# Interface substitutions in a minibinder against a WYL domain-containing protein

Target, a WYL domain-containing protein from Pseudomonadota (possibly a single domain of it): MWSDEQKFEVVIKVTNVVAEYFQRRDLIVGQVIEKELIDGGLIISSKVSHKNEILPVVQYWLPHLRIISPENLQQELEAKMKKYLGI

Starting minibinder, 74 residues: SSEERDIAELKRLKEELAANPTDRNTERIFRILDKIRRKGKKGAFSSSQQRELVEILMSLYANPPVFRAEIDAQ

A model of the two together, with the target as the first chain:
């Protein structure tokens, strides 16, 4: 079987509250720190083959992580909140 | 409106929990969330109010962990 694994990039904002954890070790598969923000937060990226490689980690660290792109993944997290609220 | 007052109360209680993380303050948030959920089911909130509520819930999701357990159970 031949396959080229299709990967897409996920870009995540990390708040200063937990930034040190992500700076000390790779907590996300293929983690790349793209930028250190003035407030001490981070912009990080990861290339994944499936959303399940990233969504559980982002959920674990909420509200300190926010998916900047692709927007539909952030919208999935928001849909969970909407379901709870009945909206 | 009463919807604006409920959202303002949730924000206030979130700040109080951050300053003083007691079981009592956690319970107060559960009570206002129950009220908000009842109103949400009736379609009471505007689009901007819905976005605001989602952001508040995101900020509550894992701290304390009882909010995560509650939200995930639904």
């Amino acid at each position: 079987m031949w396959s080229d694994e299709q990967k897409f990039e996920v870009v995540i904002k990390v708040t200063n509250v937990v930034a040190e954890y992500f700076q000390r070790r790779d907590l996300i598969v293929g983690q790349v720190i793209e930028k250190e923000l003035i407030d001490g937060g981070l912009i990080i990226s990861s290339k994944v083959s499936h959303k399940n490689e990233i969504l559980p980690v982002v959920q674990y660290w909420l509200p300190h992580l926010r998916i900047i792109s692709p927007e539909n993944l952030q919208q999935e997290l928001e849909a969970k909140m909407k379901k709870y609220l009945g909206i | 409106s009463s919807e604006e007052r409920d959202i303002a109360e949730l924000k206030r209680l979130k700040e109080e929990l951050a300053a003083n993380p007691t079981d009592r303050n956690t319970e107060r948030i559960f009570r206002i969330l129950d009220k908000i959920r009842r109103k949400g089911k009736k379609g009471a909130f505007s689009s901007s109010q819905q976005r605001e509520l989602v952001e508040i819930l995101m900020s509550l999701y894992a701290n304390p962990p009882v909010f995560r357990a509650e939200i995930d159970a639904q």

The site lay mainly along a helical stretch of the target, where Leu77, Met81, Tyr84 and Leu85 formed a largely hydrophobic surface bordered by Glu78, Lys80, Lys82 and Lys83. It extended to target loop residues Gly86 and Ile87 and to a second patch comprising Gln59, Tyr60, Leu62, Pro63 and Arg66. The starting binder engaged it through helices 2, 3 and 4 and the C-terminus.

All structures and binding outcomes were computational estimates, and none was measured. Each trial was built on and compared with the best design so far, termed the template.

## Trial 1: R68F+E70F

Due to R68F+E70F, the predicted interaction was severely undermined. In binder helix 4, Arg68 had grazed target Tyr60, whereas Phe68 found no stable partner. Phe70 lay against target Met81 and Tyr84, replacing the hydrogen bond from Glu70 to Tyr84. Binder Ile71 lost target Lys80 and Met81, suggesting that the new ring displaced existing packing.

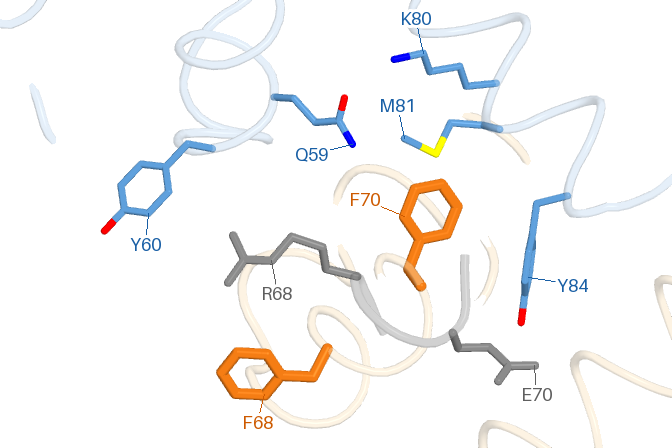
Binder substitutions E70F and R68F (old side chains gray, new orange) with target Gln59, Tyr60, Lys80, Met81 and Tyr84 (blue). In every panel, a dashed line is a polar contact in that particular model; the text follows the consensus of the predictions, so the two can differ.

## Trial 2: Y61V+D72Y+Q74F

Y61V+D72Y+Q74F greatly weakened predicted affinity for the target. Tyr61, in binder helix 3, had spanned target Gln59, Leu62, Lys80 and Met81, of which valine reached only Leu62 and Met81. Binder Tyr72 exchanged the aspartate's salt bridge with target Lys80 for a hydrogen bond to the target Gln59 backbone, and terminal Phe74 stayed against target Tyr84. Binder Met58 also lost target Leu77. Poorer packing by helix 3 may have contributed.

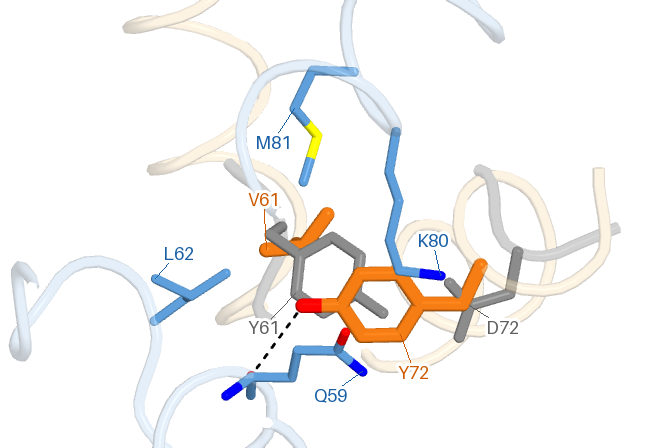
Y61V and D72Y with target Gln59, Leu62, Lys80 and Met81.

## Trial 3: V54W+M58K

The binder with V54W+M58K was a much weaker predicted hit than the template. In helix 3, Trp54 retained the valine's target partners, Glu78, Met81 and Lys82. Met58 had rested on target Leu77, Glu78 and Met81, but Lys58 met only Pro63, plausibly because a charged group is costly to bury. The salt bridge from binder Glu55 to target Arg66 also disappeared, and new hydrogen bonds from binder Arg68 and Asp72 did not compensate.

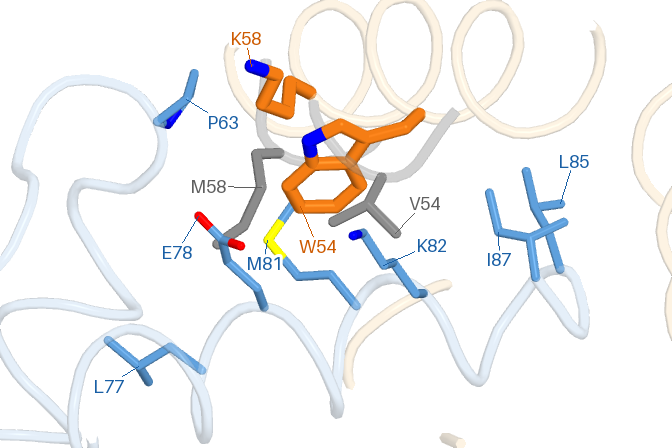
V54W and M58K with target Pro63, Leu77, Glu78, Met81 and Lys82.

## Trial 4: Q50R+E70R

The Q50R+E70R variant was predicted to be about as good a binder as the template, which was retained. Arg50 in binder helix 3 contacted target Ile87 as the glutamine had. Binder Arg70 remained against target Tyr84 without the glutamate's hydrogen bond. Both positions appeared to accept another long polar side chain, and that bond seemed dispensable.

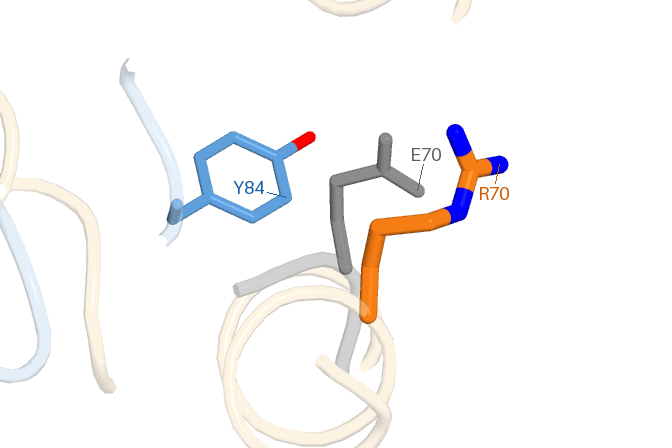
E70R with target Tyr84.

## Trial 5: K41H+Q50F+I71W

K41H+Q50F+I71W was evaluated for its effect on binding, and the prediction was strongly unfavorable. In the template, Lys41 of helix 2 had skimmed target Leu85 and Gly86, Gln50 had met target Ile87, and Ile71 had fitted against target Lys80, Met81 and Tyr84. The variant could not be placed reliably on the target. Tryptophan may have been too bulky for position 71, but no new contacts were available to confirm this.

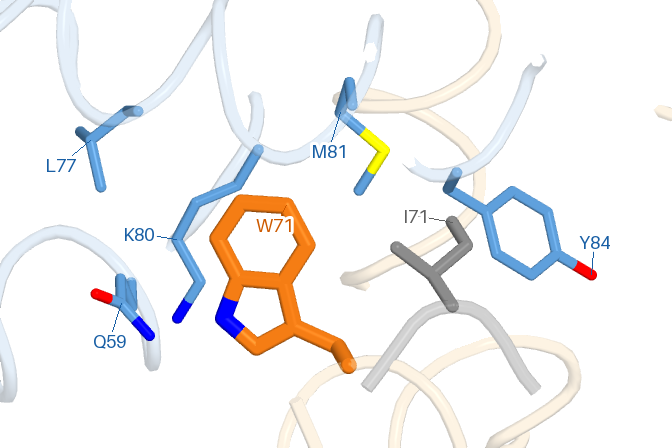
I71W with target Gln59, Leu77, Lys80, Met81 and Tyr84.

## Trial 6: L57F+A62V

The L57F+A62V variant showed far poorer predicted binding. In binder helix 3, Leu57 had occupied the surface formed by target Met81, Tyr84 and Leu85, while Ala62 had lightly touched target Tyr60 and Leu62. No dependable binding geometry emerged. Both substitutions added volume, so crowding was a possible cause.

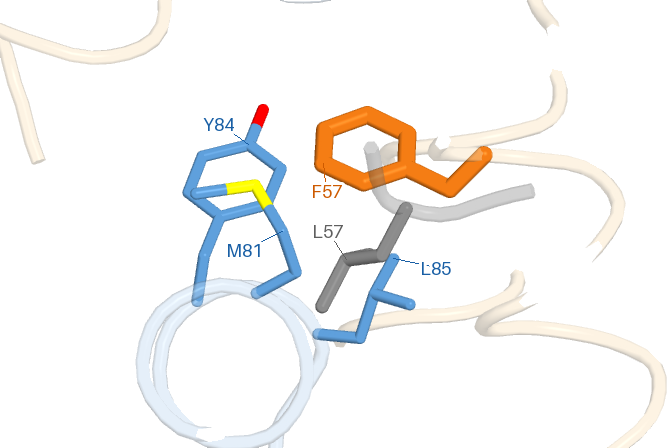
L57F with target Met81, Tyr84 and Leu85.

## Trial 7: L33P+R37Y

With L33P+R37Y, the modelled interaction was greatly undermined. Arg37 in binder helix 2 had hydrogen-bonded to the target Tyr84 backbone and lain along Tyr84 and Leu85. Tyr37 lost that bond and contacted target Leu85 and Gly86. Binder Pro33 engaged target Tyr84 more than the leucine had, but proline tends to disrupt helices. Either substitution could have accounted for the decline.

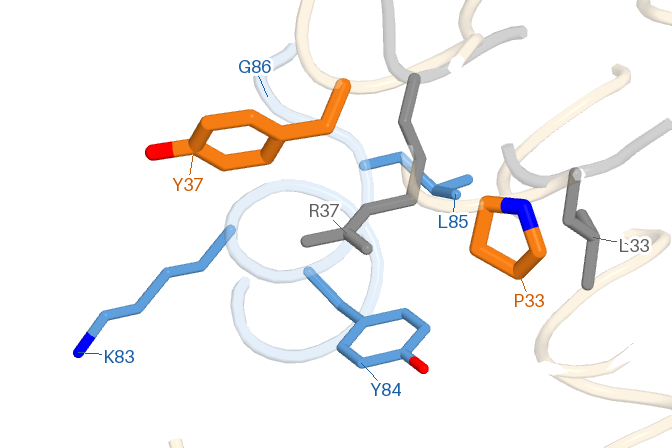
R37Y and L33P with target Lys83, Tyr84, Leu85 and Gly86.

## Trial 8: V54M+L57F+Q74D

V54M+L57F+Q74D sharply reduced computed affinity. Binder Met54 added target Ile87 to the valine's partners, Phe57 kept target Met81, Tyr84 and Leu85, and Asp74 scarcely reached target Tyr84. Despite new contacts from binder Lys41 and Arg68, binder Glu55 lost target Arg66 and binder Met58 lost target Leu77. The larger side chains may have altered the seating of helix 3.

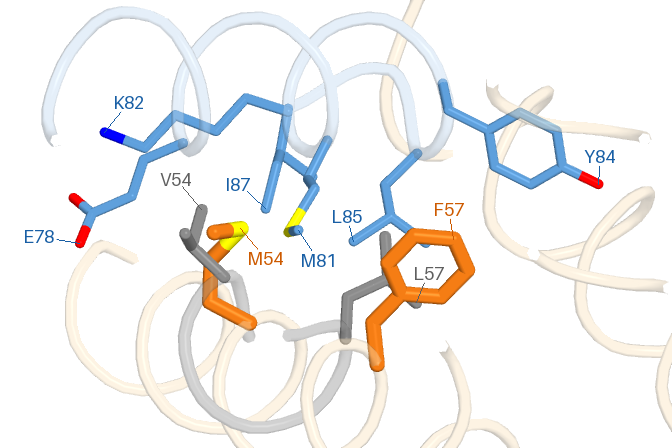
V54M and L57F with target Glu78, Met81, Lys82, Tyr84, Leu85 and Ile87.

## Trial 9: R37W+M58Y+D72W

The binder carrying R37W+M58Y+D72W was predicted to be a far weaker hit than the template. Large aromatics replaced the arginine bonded to the target Tyr84 backbone, the methionine seated on target Leu77 and Met81, and the aspartate paired with target Lys80. The resulting complex was too uncertain for contacts to explain the loss.

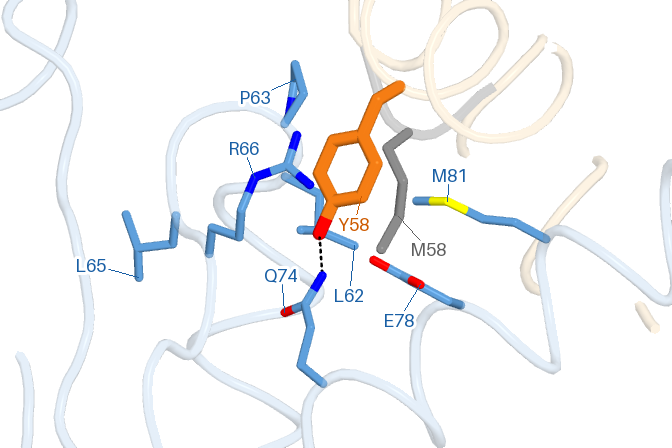
M58Y with target Leu62, Pro63, Arg66, Glu78 and Met81.

## Trial 10: Q50Y+Q74I

The Q50Y+Q74I variant was a worse predicted binder than the template. Binder Tyr50 preserved the contact with target Ile87, and Ile74 touched target Lys83 as well as the glutamine's partner, Tyr84. Binder Glu70 lost its hydrogen bond to target Tyr84, but that loss had been tolerated in trial 4. The contacts offered no clear explanation.

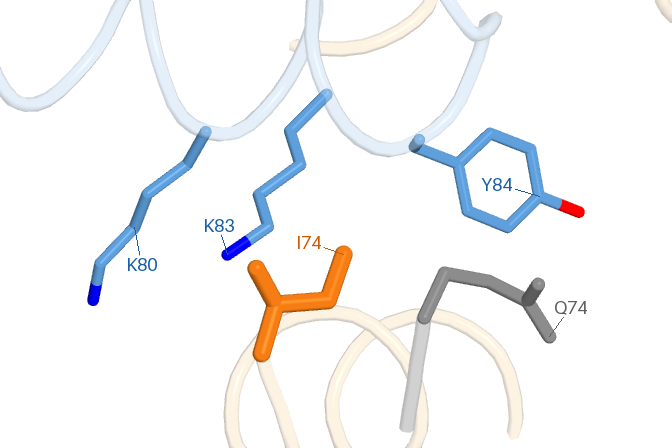
Q74I with target Lys80, Lys83 and Tyr84, the old binder superimposed on the new pose.

## Trial 11: L53I+I71L

When L53I+I71L was evaluated, its predicted effect on binding was highly unfavorable. Ile53 in binder helix 3 made fuller contact with target Leu85 than the leucine had. Binder Leu71 retained target Met81 and Tyr84 but not Lys80, and the binder Glu70 hydrogen bond was again absent. These modest changes did not readily explain so large an effect, although side-chain branching may have mattered.

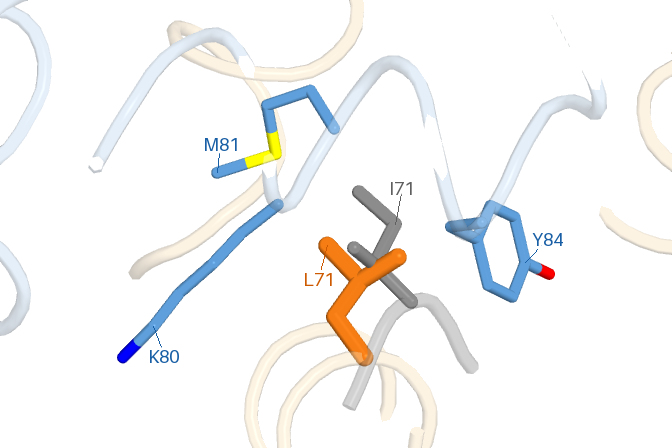
I71L with target Lys80, Met81 and Tyr84.

## Trial 12: E55R+Y61W

The E55R+Y61W variant showed poorer modelled binding. Binder Trp61 kept all the tyrosine's target partners. Charge reversal at binder position 55 removed a possible repulsion from target Glu78, but also the salt bridge to target Arg66, leaving Arg55 without a persistent contact. The lost ion pair was the likelier cause, though it was not tested alone.

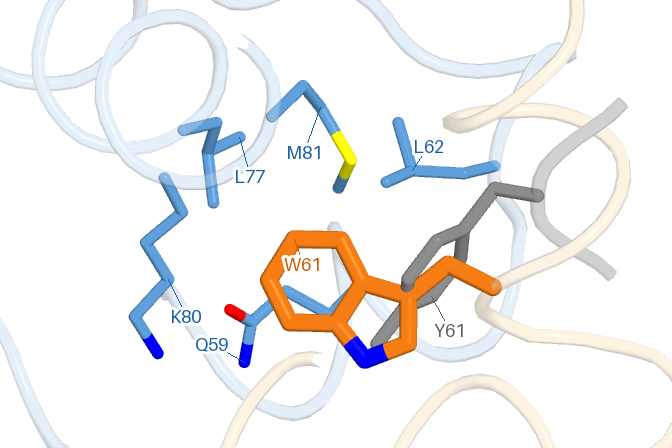
Y61W with target Gln59, Leu62, Leu77, Lys80 and Met81.

## Trial 13: K41R+F67V

Due to K41R+F67V, the predicted interaction was reinforced, and this variant became the template. Binder Lys41 had brushed target Leu85 and Gly86, whereas Arg41 brushed only Gly86. Position 67 in binder helix 4 had no stable target contact before or after, and binder Glu70 lost its hydrogen bond to target Tyr84. The contacts did not account for the gain, which might have arisen within the binder's own fold.

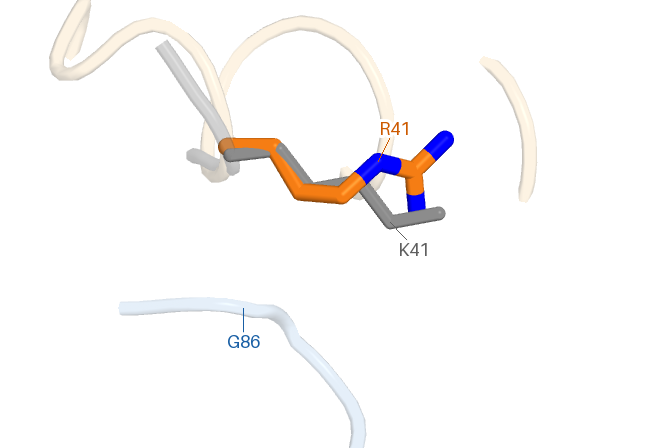
K41R with target Gly86.

## Trial 14: N20D+F30K+S59Q

N20D+F30K+S59Q improved predicted affinity and was carried into the template. Binder loop position 20 remained out of contact, Lys30 in helix 2 gave up the phenylalanine's marginal contact with target Tyr84, and binder Gln59 lay on target Pro63 as the serine had.

The larger changes occurred elsewhere. Hydrogen bonds formed from binder Glu70 to target Tyr84, binder Asp72 to target Gln59, and binder Gln74 to the target Lys80 backbone. Target Lys80 lost its salt bridge with binder Asp72 and its packing with binder Tyr61 and Ile71. This suggested a favorable resettling of helix 4 that could not be assigned to any one substitution.

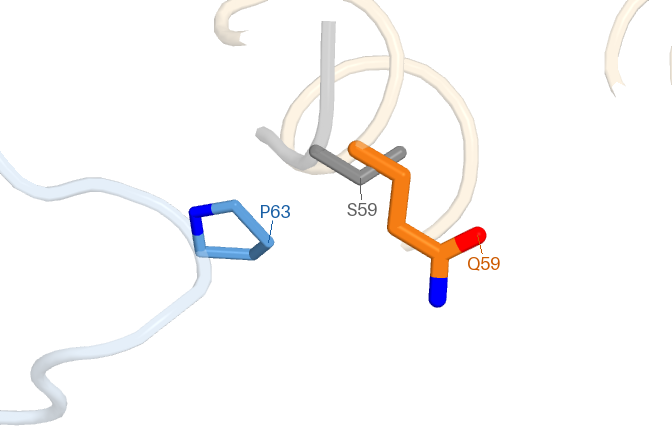
S59Q with target Pro63.

## Trial 15: I36V+V54Y+Y61I

The binder with I36V+V54Y+Y61I was computed to be a much weaker hit than the template. Position 36 in helix 2 stayed at the fringe of target Leu85. Binder Tyr54 kept target Met81 and Lys82 but lost Glu78, while Ile61 kept target Leu62 but lacked the tyrosine's packing and hydrogen bond with target Gln59. As in trial 8, binder Glu55 and Met58 parted from target Arg66 and Leu77, respectively. Together with new contacts to target Pro63, this pointed to a shifted helix 3.

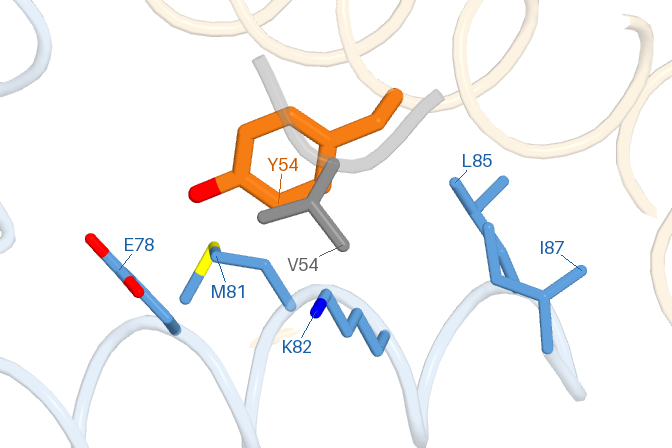
V54Y with target Glu78, Met81, Lys82, Leu85 and Ile87.

## Trial 16: L33E+R68E

The L33E+R68E variant was predicted to be a far worse binder than the template. Binder Leu33 had bordered target Tyr84 and Leu85, and Arg68 in this template had hydrogen-bonded to the target Tyr60 backbone. No trustworthy complex was obtained. Glutamate cannot ordinarily donate such a bond, and its charge may also have suited the hydrophobic surroundings of position 33 poorly.

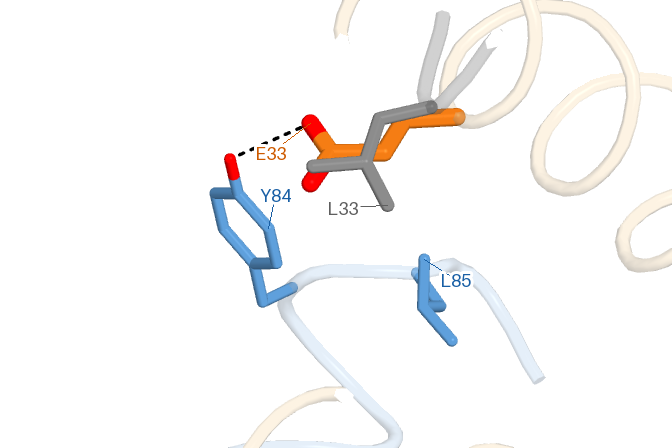
L33E with target Tyr84 and Leu85.

## Trial 17: L57E+I71A

L57E+I71A was assessed for its effect on binding, and the computed result was very unfavorable. Binder Leu57 and Ile71 had both covered target Met81 and Tyr84, with Leu57 also reaching Leu85. The variant had no well-defined position on the target, probably because it brought a charge to this hydrophobic surface while removing nonpolar bulk.

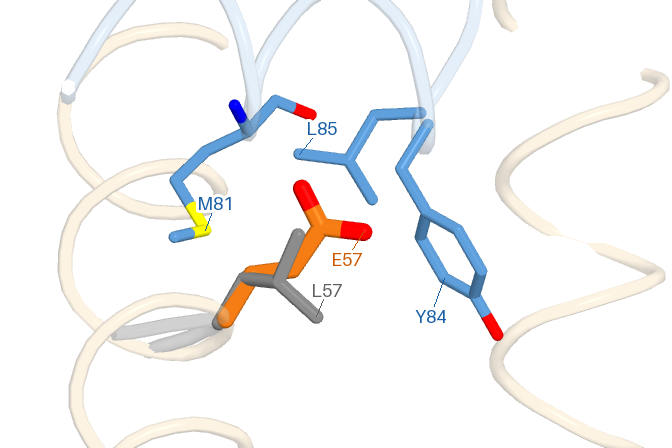
L57E with target Met81, Tyr84 and Leu85, the variant superimposed on the earlier design's pose.

## Final design: N20D+F30K+K41R+S59Q+F67V

The best design combined the substitutions of trials 13 and 14. It had a confidently modelled interface and was predicted to bind far better than the starting minibinder.

Final sequence: SSEERDIAELKRLKEELAADPTDRNTERIKRILDKIRRKGRKGAFSSSQQRELVEILMQLYANPPVVRAEIDAQ

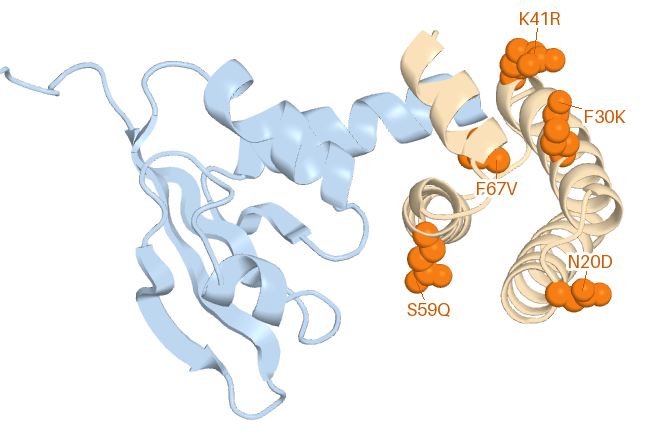
The whole final complex, with the target pale blue, the binder pale orange and side chains differing from the start as orange spheres.

## What the predictions favored

The predictions favored covering target Met81, Tyr84 and their neighbors with aliphatic side chains of moderate size: binder Val54, Leu57, Met58 and Ile71. An aromatic at binder position 61, tyrosine in the best design, extended this packing to target Gln59 and Leu62. Around that core, they favored an acid at binder position 55 opposite target Arg66, and arginines at 37 and 68 donating hydrogen bonds to the target Tyr84 and Tyr60 backbones. Binder positions 50 and 70 tolerated other long polar residues, and neither the Glu70 hydrogen bond nor the Asp72 salt bridge appeared essential.

The predictions disfavored variants that enlarged, shrank or charged the core side chains, placed proline in helix 2, or replaced polar rim residues with aromatics. Gains came from substitutions at or beyond the edge of the interface that left the core residues unchanged. Because every trial combined substitutions, these preferences for individual positions remained inferences.